A histidine, flanked by an isoleucine and a proline in a loop near a patch of acidic side chains, marked the site on the target, a cupredoxin family copper-binding protein from Mycolicibacterium fortuitum. Every structure and binding effect described here was computed, not measured.

Target sequence: MTRRFPGFAAVTALAVTAACSSAPSAPPPASTSTAPISGTVVSIDDFAFAPAALTVHRGETVTWINRDEEPHTVAAGNGSFHSPGMDTNATYSFTFTKPGRYEYICSIHPTMHGTVVVTS

Starting minibinder, 89 residues: QSKLEQIKELMKEMLPDNPEMEKKIEKMQNDPEFLKLMKELEEAMKKGKSKFEIYELAIKVMQRESKYLGAYKENKRFIRQTWRILKAD

Structure prediction before any mutation:
């Protein structure tokens, strides 16, 4: 018995809305540094952020590094940061200037969660 | 085989093959959101969108599929193999 995937006959070239170009002003700082990572590092490995919970002081920079073969992102639920797709060994850095609790996910794999608590 | 055909074949391999699941598969195949995501995936691949964009859509398809067929988190094999298909030259 061969099962066919019948849903691929769908053909409506519908659903185009080109108007998704509102960019909130992204703050500074997807750091593009090739230098050694300094400061606090979160590894992304086996579909998890390590450490998953992190406390830093205001003004500190956190750097994520992807150790998985698969791509990941780092995306704050409140929109304060969103990395591009991070291939293996890519890094993304964000400098936290405001105290608070920042929940984030991988937008590709939304079951991956992390938290940064920023103190004064 | 195109990368689209390889991904479609992988999805087909991952479908359960038993009578109990046939109704659930039929419901999934009639789900407008599932069909929309499948169409978006096909168009992204035909238009040569980035492998990151295509991969994100493939994962969304699998997530929608799991609504009908069960635990998405048990599909690590699909997640890893889909990326390997997309990154291959």
């Amino acid at each position: 018995m061969t099962r066919r995937f019948p849903g691929f006959a769908a053909v409506t070239a519908l659903a185009v809305t080109a108007a998704c170009s509102s960019a909130p002003s992204a703050p500074p700082p997807a750091s593009t540094s090739t230098a050694p990572i300094s400061g606090t590092v979160v590894s992304i490995d086996d579909f998890a952020f390590a450490p998953a919970a992190l406390t830093v002081h205001r003004g500190e920079t956190v750097t994520w590094i992807n150790r998985d073969e698969e791509p990941h992102t780092v995306a704050a639920g409140n929109g304060s940061f969103h990395s591009p797709g991070m291939d293996t060994n890519a890094t993304y850095s964000f400098t936290f200037t405001k105290p608070g609790r920042y929940e984030y996910i991988c937008s590709i794999h939304p079951t991956m969660h992390g938290t940064v608590v920023v103190t004064s | 085989q195109s990368k689209l055909e390889q991904i479609k074949e992988l999805m087909k391999e991952m479908l359960p093959d038993n009578p109990e699941m046939e109704k659930k598969i039929e419901k999934m195949q009639n789900d407008p959101e599932f069909l929309k995501l499948m169409k978006e995936l096909e168009e992204a691949m035909k238009k040569g969108k980035s492998k990151f964009e295509i991969y994100e859509l493939a994962i969304k398809v699998m997530q929608r599929e799991s609504k009908y067929l069960g635990a998405y988190k048990e599909n690590k094999r699909f997640i890893r193999q889909t990326w390997r298909i997309l990154k291959a030259d």

In the starting model, binder helix 4 lay against the target's P71, I108 and H109, while helix 5 faced its F47 and acidic D46, E69 and E70. Helices 1 and 3 met the target's N-terminal segment around F8.

The first mutant, Y55F, removed the hydroxyl from a helix 4 tyrosine that touched target P71 and I108 and hydrogen-bonded to H109. Predicted binding was essentially unchanged, and the starting design was retained. The phenylalanine met target E70, P71 and I108 in a shifted pose, where a new contact between binder K76 and target F47 may have helped offset the missing bond.

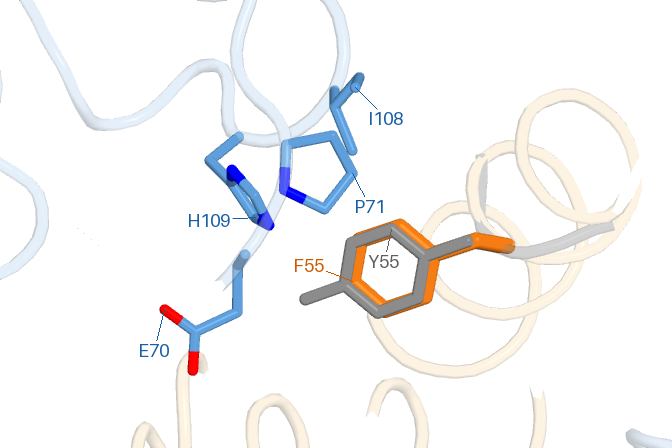
Y55F beside target E70, P71, I108 and H109, with the old side chain gray, the new one orange and target residues blue. Each close-up shows one of several predicted models, with close polar atoms joined by dashes; the text follows the consensus of the predictions, so the two can differ.

In helix 5, R84E reversed the charge of an arginine that formed a salt bridge with target E69. Predicted affinity decreased. The mutant could not be placed reliably, plausibly because an attractive pair had become two repelling carboxylates.

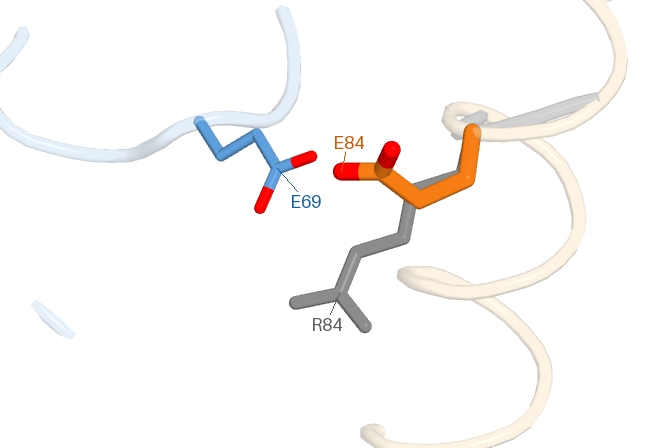
R84E overlaid on the earlier pose, with target E69.

Y55H put a smaller, more polar ring where the tyrosine met target P71, I108 and H109. It underperformed in silico. No dependable pose emerged, but histidine probably covered the nonpolar proline and isoleucine less well than either larger ring.

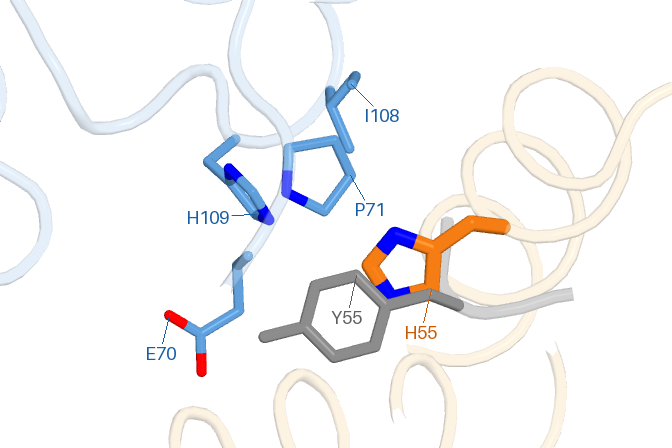
Y55H with target E70, P71, I108 and H109.

W83H replaced a helix 5 tryptophan that rested on target E69, E70 and P71 and hydrogen-bonded to the E69 backbone. The change was computed to be unfavorable. The binding geometry became uncertain, suggesting that the indole's breadth and reach helped seat the helix.

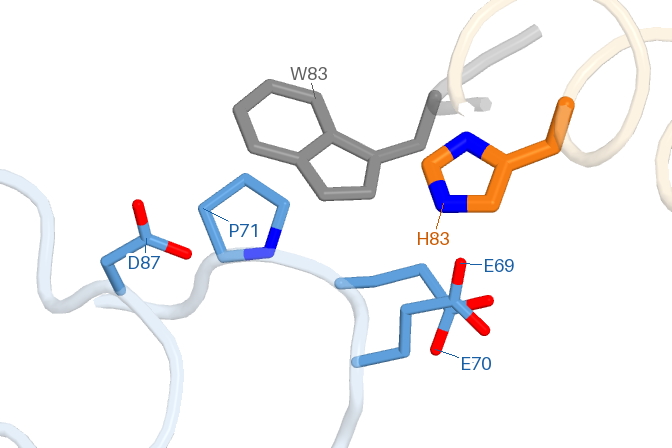
W83H overlaid on the earlier pose, with target E69, E70, P71 and D87.

M38I exchanged a flexible helix 3 methionine, in contact with target F8, for a branched side chain. Predicted affinity increased, making this the best design so far. The isoleucine lay against target V11 in a different pose, so the gain may have reflected repositioning of the binder as much as local hydrophobic fit.

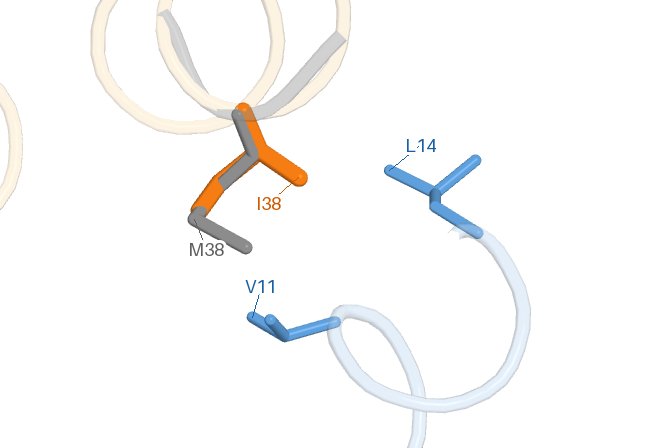
M38I with target V11 and L14, the old binder superposed on the new pose.

With I38 carried forward, Q63K introduced a positive charge where a helix 4 glutamine touched target P110. Predicted binding was sharply reduced, and the complex had no trustworthy arrangement. Proline offers no countercharge, so lysine may have been costly to accommodate there.

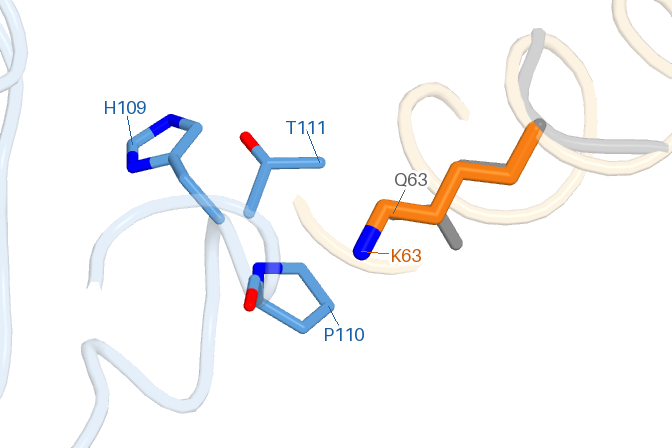
Q63K overlaid on the earlier pose, with target H109, P110 and T111.

K12W placed a bulky aromatic in helix 1, where lysine only grazed target R3 and T12. The replacement was expected to hurt binding. Although the tryptophan packed against target R3 and F5, the pose moved and binder Y55 lost its packing on target H109, perhaps a poor exchange.

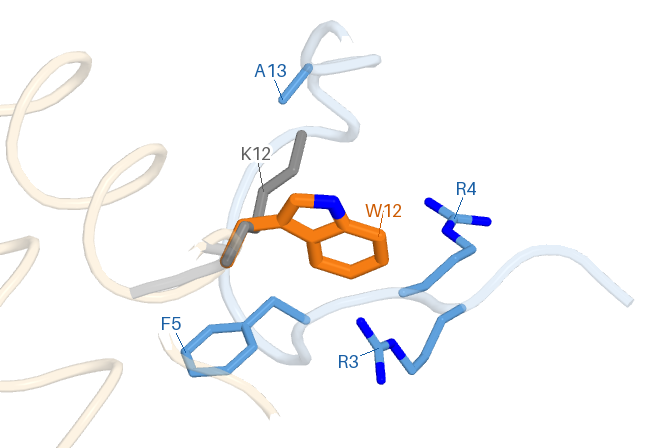
K12W with target R3, R4, F5 and A13, the old binder superposed on the new pose.

S2A+E42Y altered a loop serine and a helix 3 glutamate, neither of which consistently touched the target in the best design so far. The pair underperformed in silico. Neither new residue engaged the target, although a shift brought binder M45 onto target A15, V16 and A19. These contacts did not explain the decline.

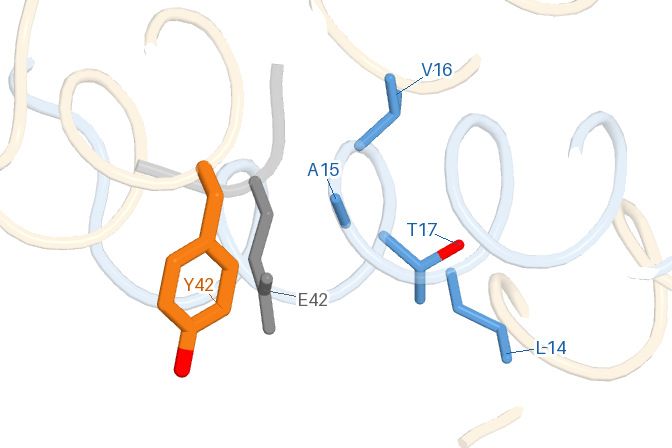
E42Y with target L14, A15, V16 and T17.

K8M removed the charge from a helix 1 position that by then had no lasting target contact. Predicted binding improved, and M8 joined I38 in the best design so far. In an adjusted pose the methionine reached target F8, whose ring probably suited a pliable, nonpolar neighbor better than a charged one.

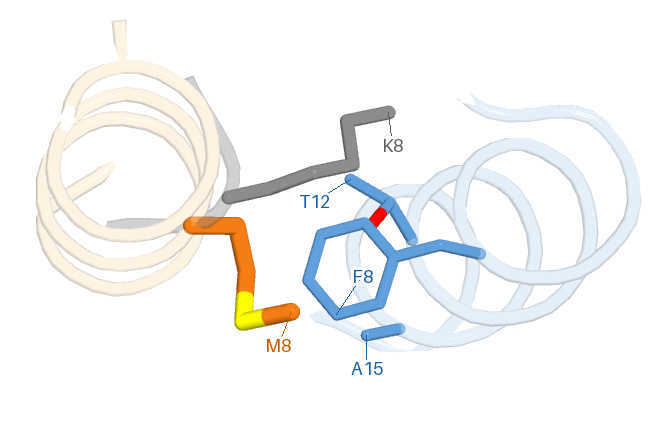
K8M with target F8, T12 and A15.

Y55F was tried on this background, where the tyrosine contacted target E70, P71, I108 and H109 and hydrogen-bonded to the histidine. Predicted affinity decreased steeply. Phenylalanine kept only target P71 and I108, and binder R80 slipped off target F47. Given the earlier neutral result, the hydroxyl's value apparently depended on the surrounding pose.

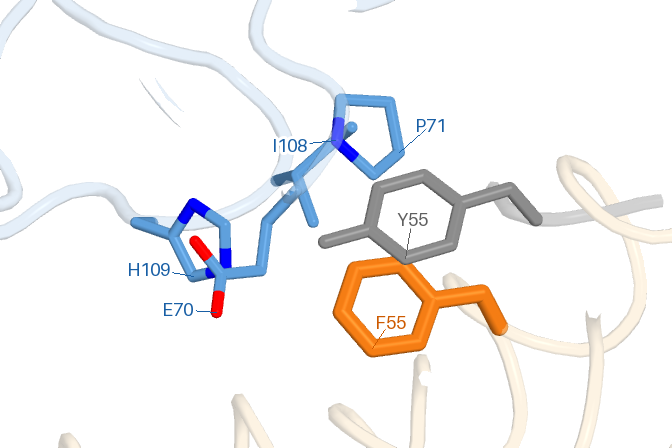
Y55F beside target E70, P71, I108 and H109.

S50Y enlarged a loop serine that had no stable partner on the target. It was computed to be unfavorable. The tyrosine reached target P24 and S25, but the accompanying movement separated binder F52 from target D87, so the added contacts may have disturbed the existing fit.

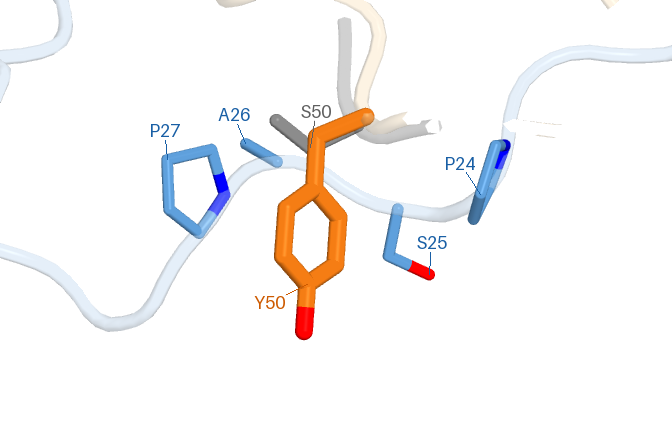
S50Y with target P24, S25, A26 and P27.

K12E+I79F combined a charge reversal at a lysine that brushed target F8 with a larger side chain at a helix 5 isoleucine touching target F47. This mutant outperformed the best design so far in silico, and both replacements were kept. E12 formed a salt bridge with target R3, hydrogen-bonded to the R4 and F5 backbone and touched F8. Binder E13 and L15 gained backbone hydrogen bonds to target R4, and binder D17 a salt bridge to it. F79 spanned target F47 and H109. Charge complementarity and broader aromatic packing could each have contributed, but were not tested separately.

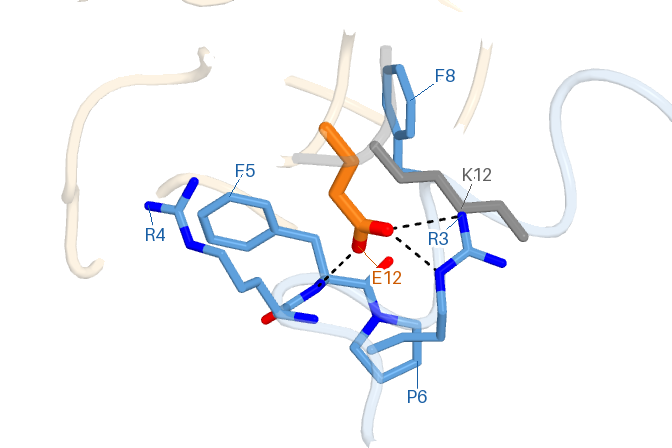
K12E with target R3, R4, F5, P6 and F8, the old binder superposed on the new pose.

E12R+Q29L+K76R changed that glutamate, a helix 2 glutamine that touched target V11 and hydrogen-bonded to the G7 backbone, and a helix 5 lysine on target D46 and F47. Predicted binding was reduced. R76 preserved the salt bridge to target D46, L29 merely touched target G7, and R12 only skimmed target T12. Binder E13 and L15 lost their bonds to target R4. Repulsion from the target's arginines was a plausible cause, though not an isolated one.

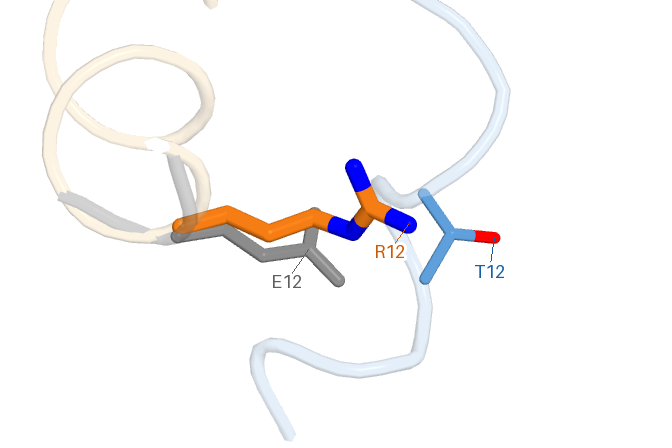
E12R with target T12, the old binder superposed on the new pose.

F34W+F52Y+L69A altered a helix 3 phenylalanine on target V11, a helix 4 phenylalanine on target P71, G85 and I108, and a helix 4 leucine on target F8. Together they were expected to help binding, and all were carried forward. Y52 stayed on target P71 and hydrogen-bonded to D87, while W34 and A69 made no persistent target contact. Binder P16 gained a backbone bond to target R4, and binder R80 a salt bridge with target E69. The new hydroxyl offered one explanation, but the other replacements may have helped shift the pose.

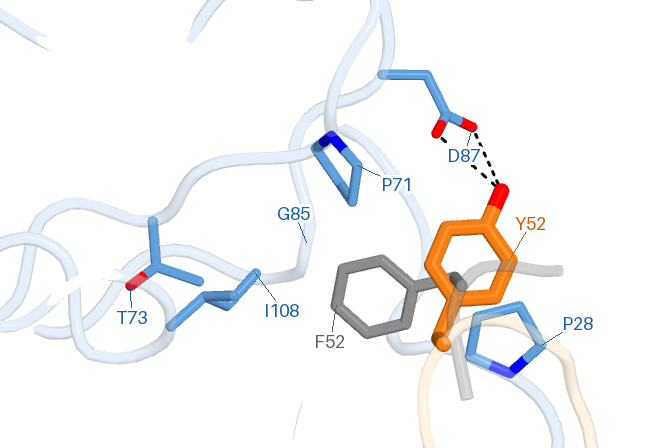
F52Y with target P28, P71, T73, G85, D87 and I108.

L15A+Q63K shortened a loop leucine that packed against target F5 and F8 and made a backbone bond to R4, and again replaced the glutamine beside target P110. Predicted affinity decreased. A15 and K63 scarcely reached target F5 and P110, respectively, and binder E12, P16 and D17 lost polar links to the target's N-terminal segment. Lost hydrophobic support probably mattered, although Q63K had already been unfavorable alone.

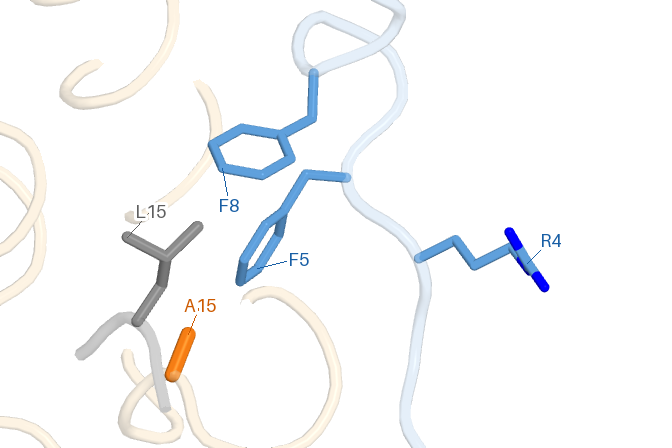
L15A with target R4, F5 and F8.

Y55F was then made alongside Y52, with Y55 still touching target P71, I108 and H109 and hydrogen-bonding to the histidine. It underperformed by a wide margin in silico. The ring kept those neighbors and added target E70, but the hydrogen bond vanished, binder E56 left target I108, and binder R80 lost its bridge to target E69. Packing alone seemed unable to replace the hydroxyl here.

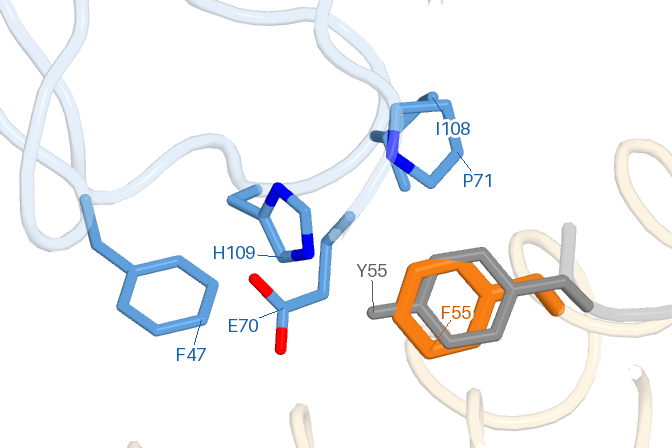
Y55F with target F47, E70, P71, I108 and H109.

The best design overall carried K8M+K12E+F34W+M38I+F52Y+L69A+I79F. Its interface was modelled with confidence, and its predicted binding was far better than at the start.

Final sequence: QSKLEQIMELMEEMLPDNPEMEKKIEKMQNDPEWLKLIKELEEAMKKGKSKYEIYELAIKVMQRESKYAGAYKENKRFFRQTWRILKAD

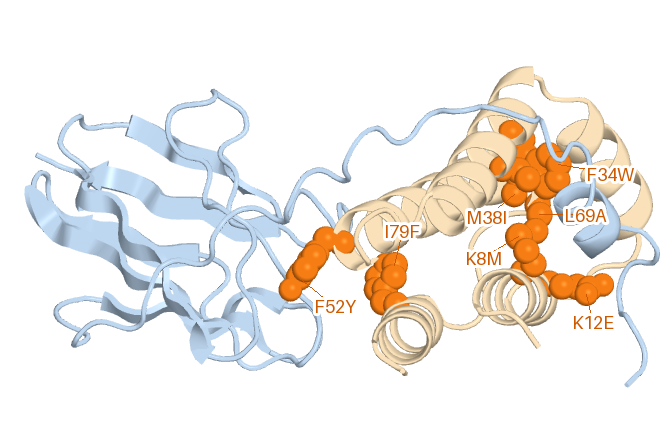
The final complex, with the target pale blue, the binder pale orange and side chains that differ from the start as orange spheres.

On the target's P71, I108 and H109 surface, the predictions favored large aromatics able to donate hydrogen bonds: binder Y55 to target H109, W83 to the target's E69 backbone and, less certainly, Y52 to target D87. They favored neutral Q63 beside target P110, and a basic helix 5 face (K76, R80, R84, K87) opposite the acidic patch. Target F5 and F8 were suited by nonpolar binder residues such as M8 and L15, and the neighboring target arginines by acidic E12 and D17. Isoleucine was preferred to methionine at binder position 38, whereas support for E12, Y52 and F79 came only from combined replacements. The predictions argued against histidine at binder positions 55 and 83, an acid at 84, lysine at 63, tryptophan at 12 and tyrosine at 50, and against removing the Y55 hydroxyl from the improved designs.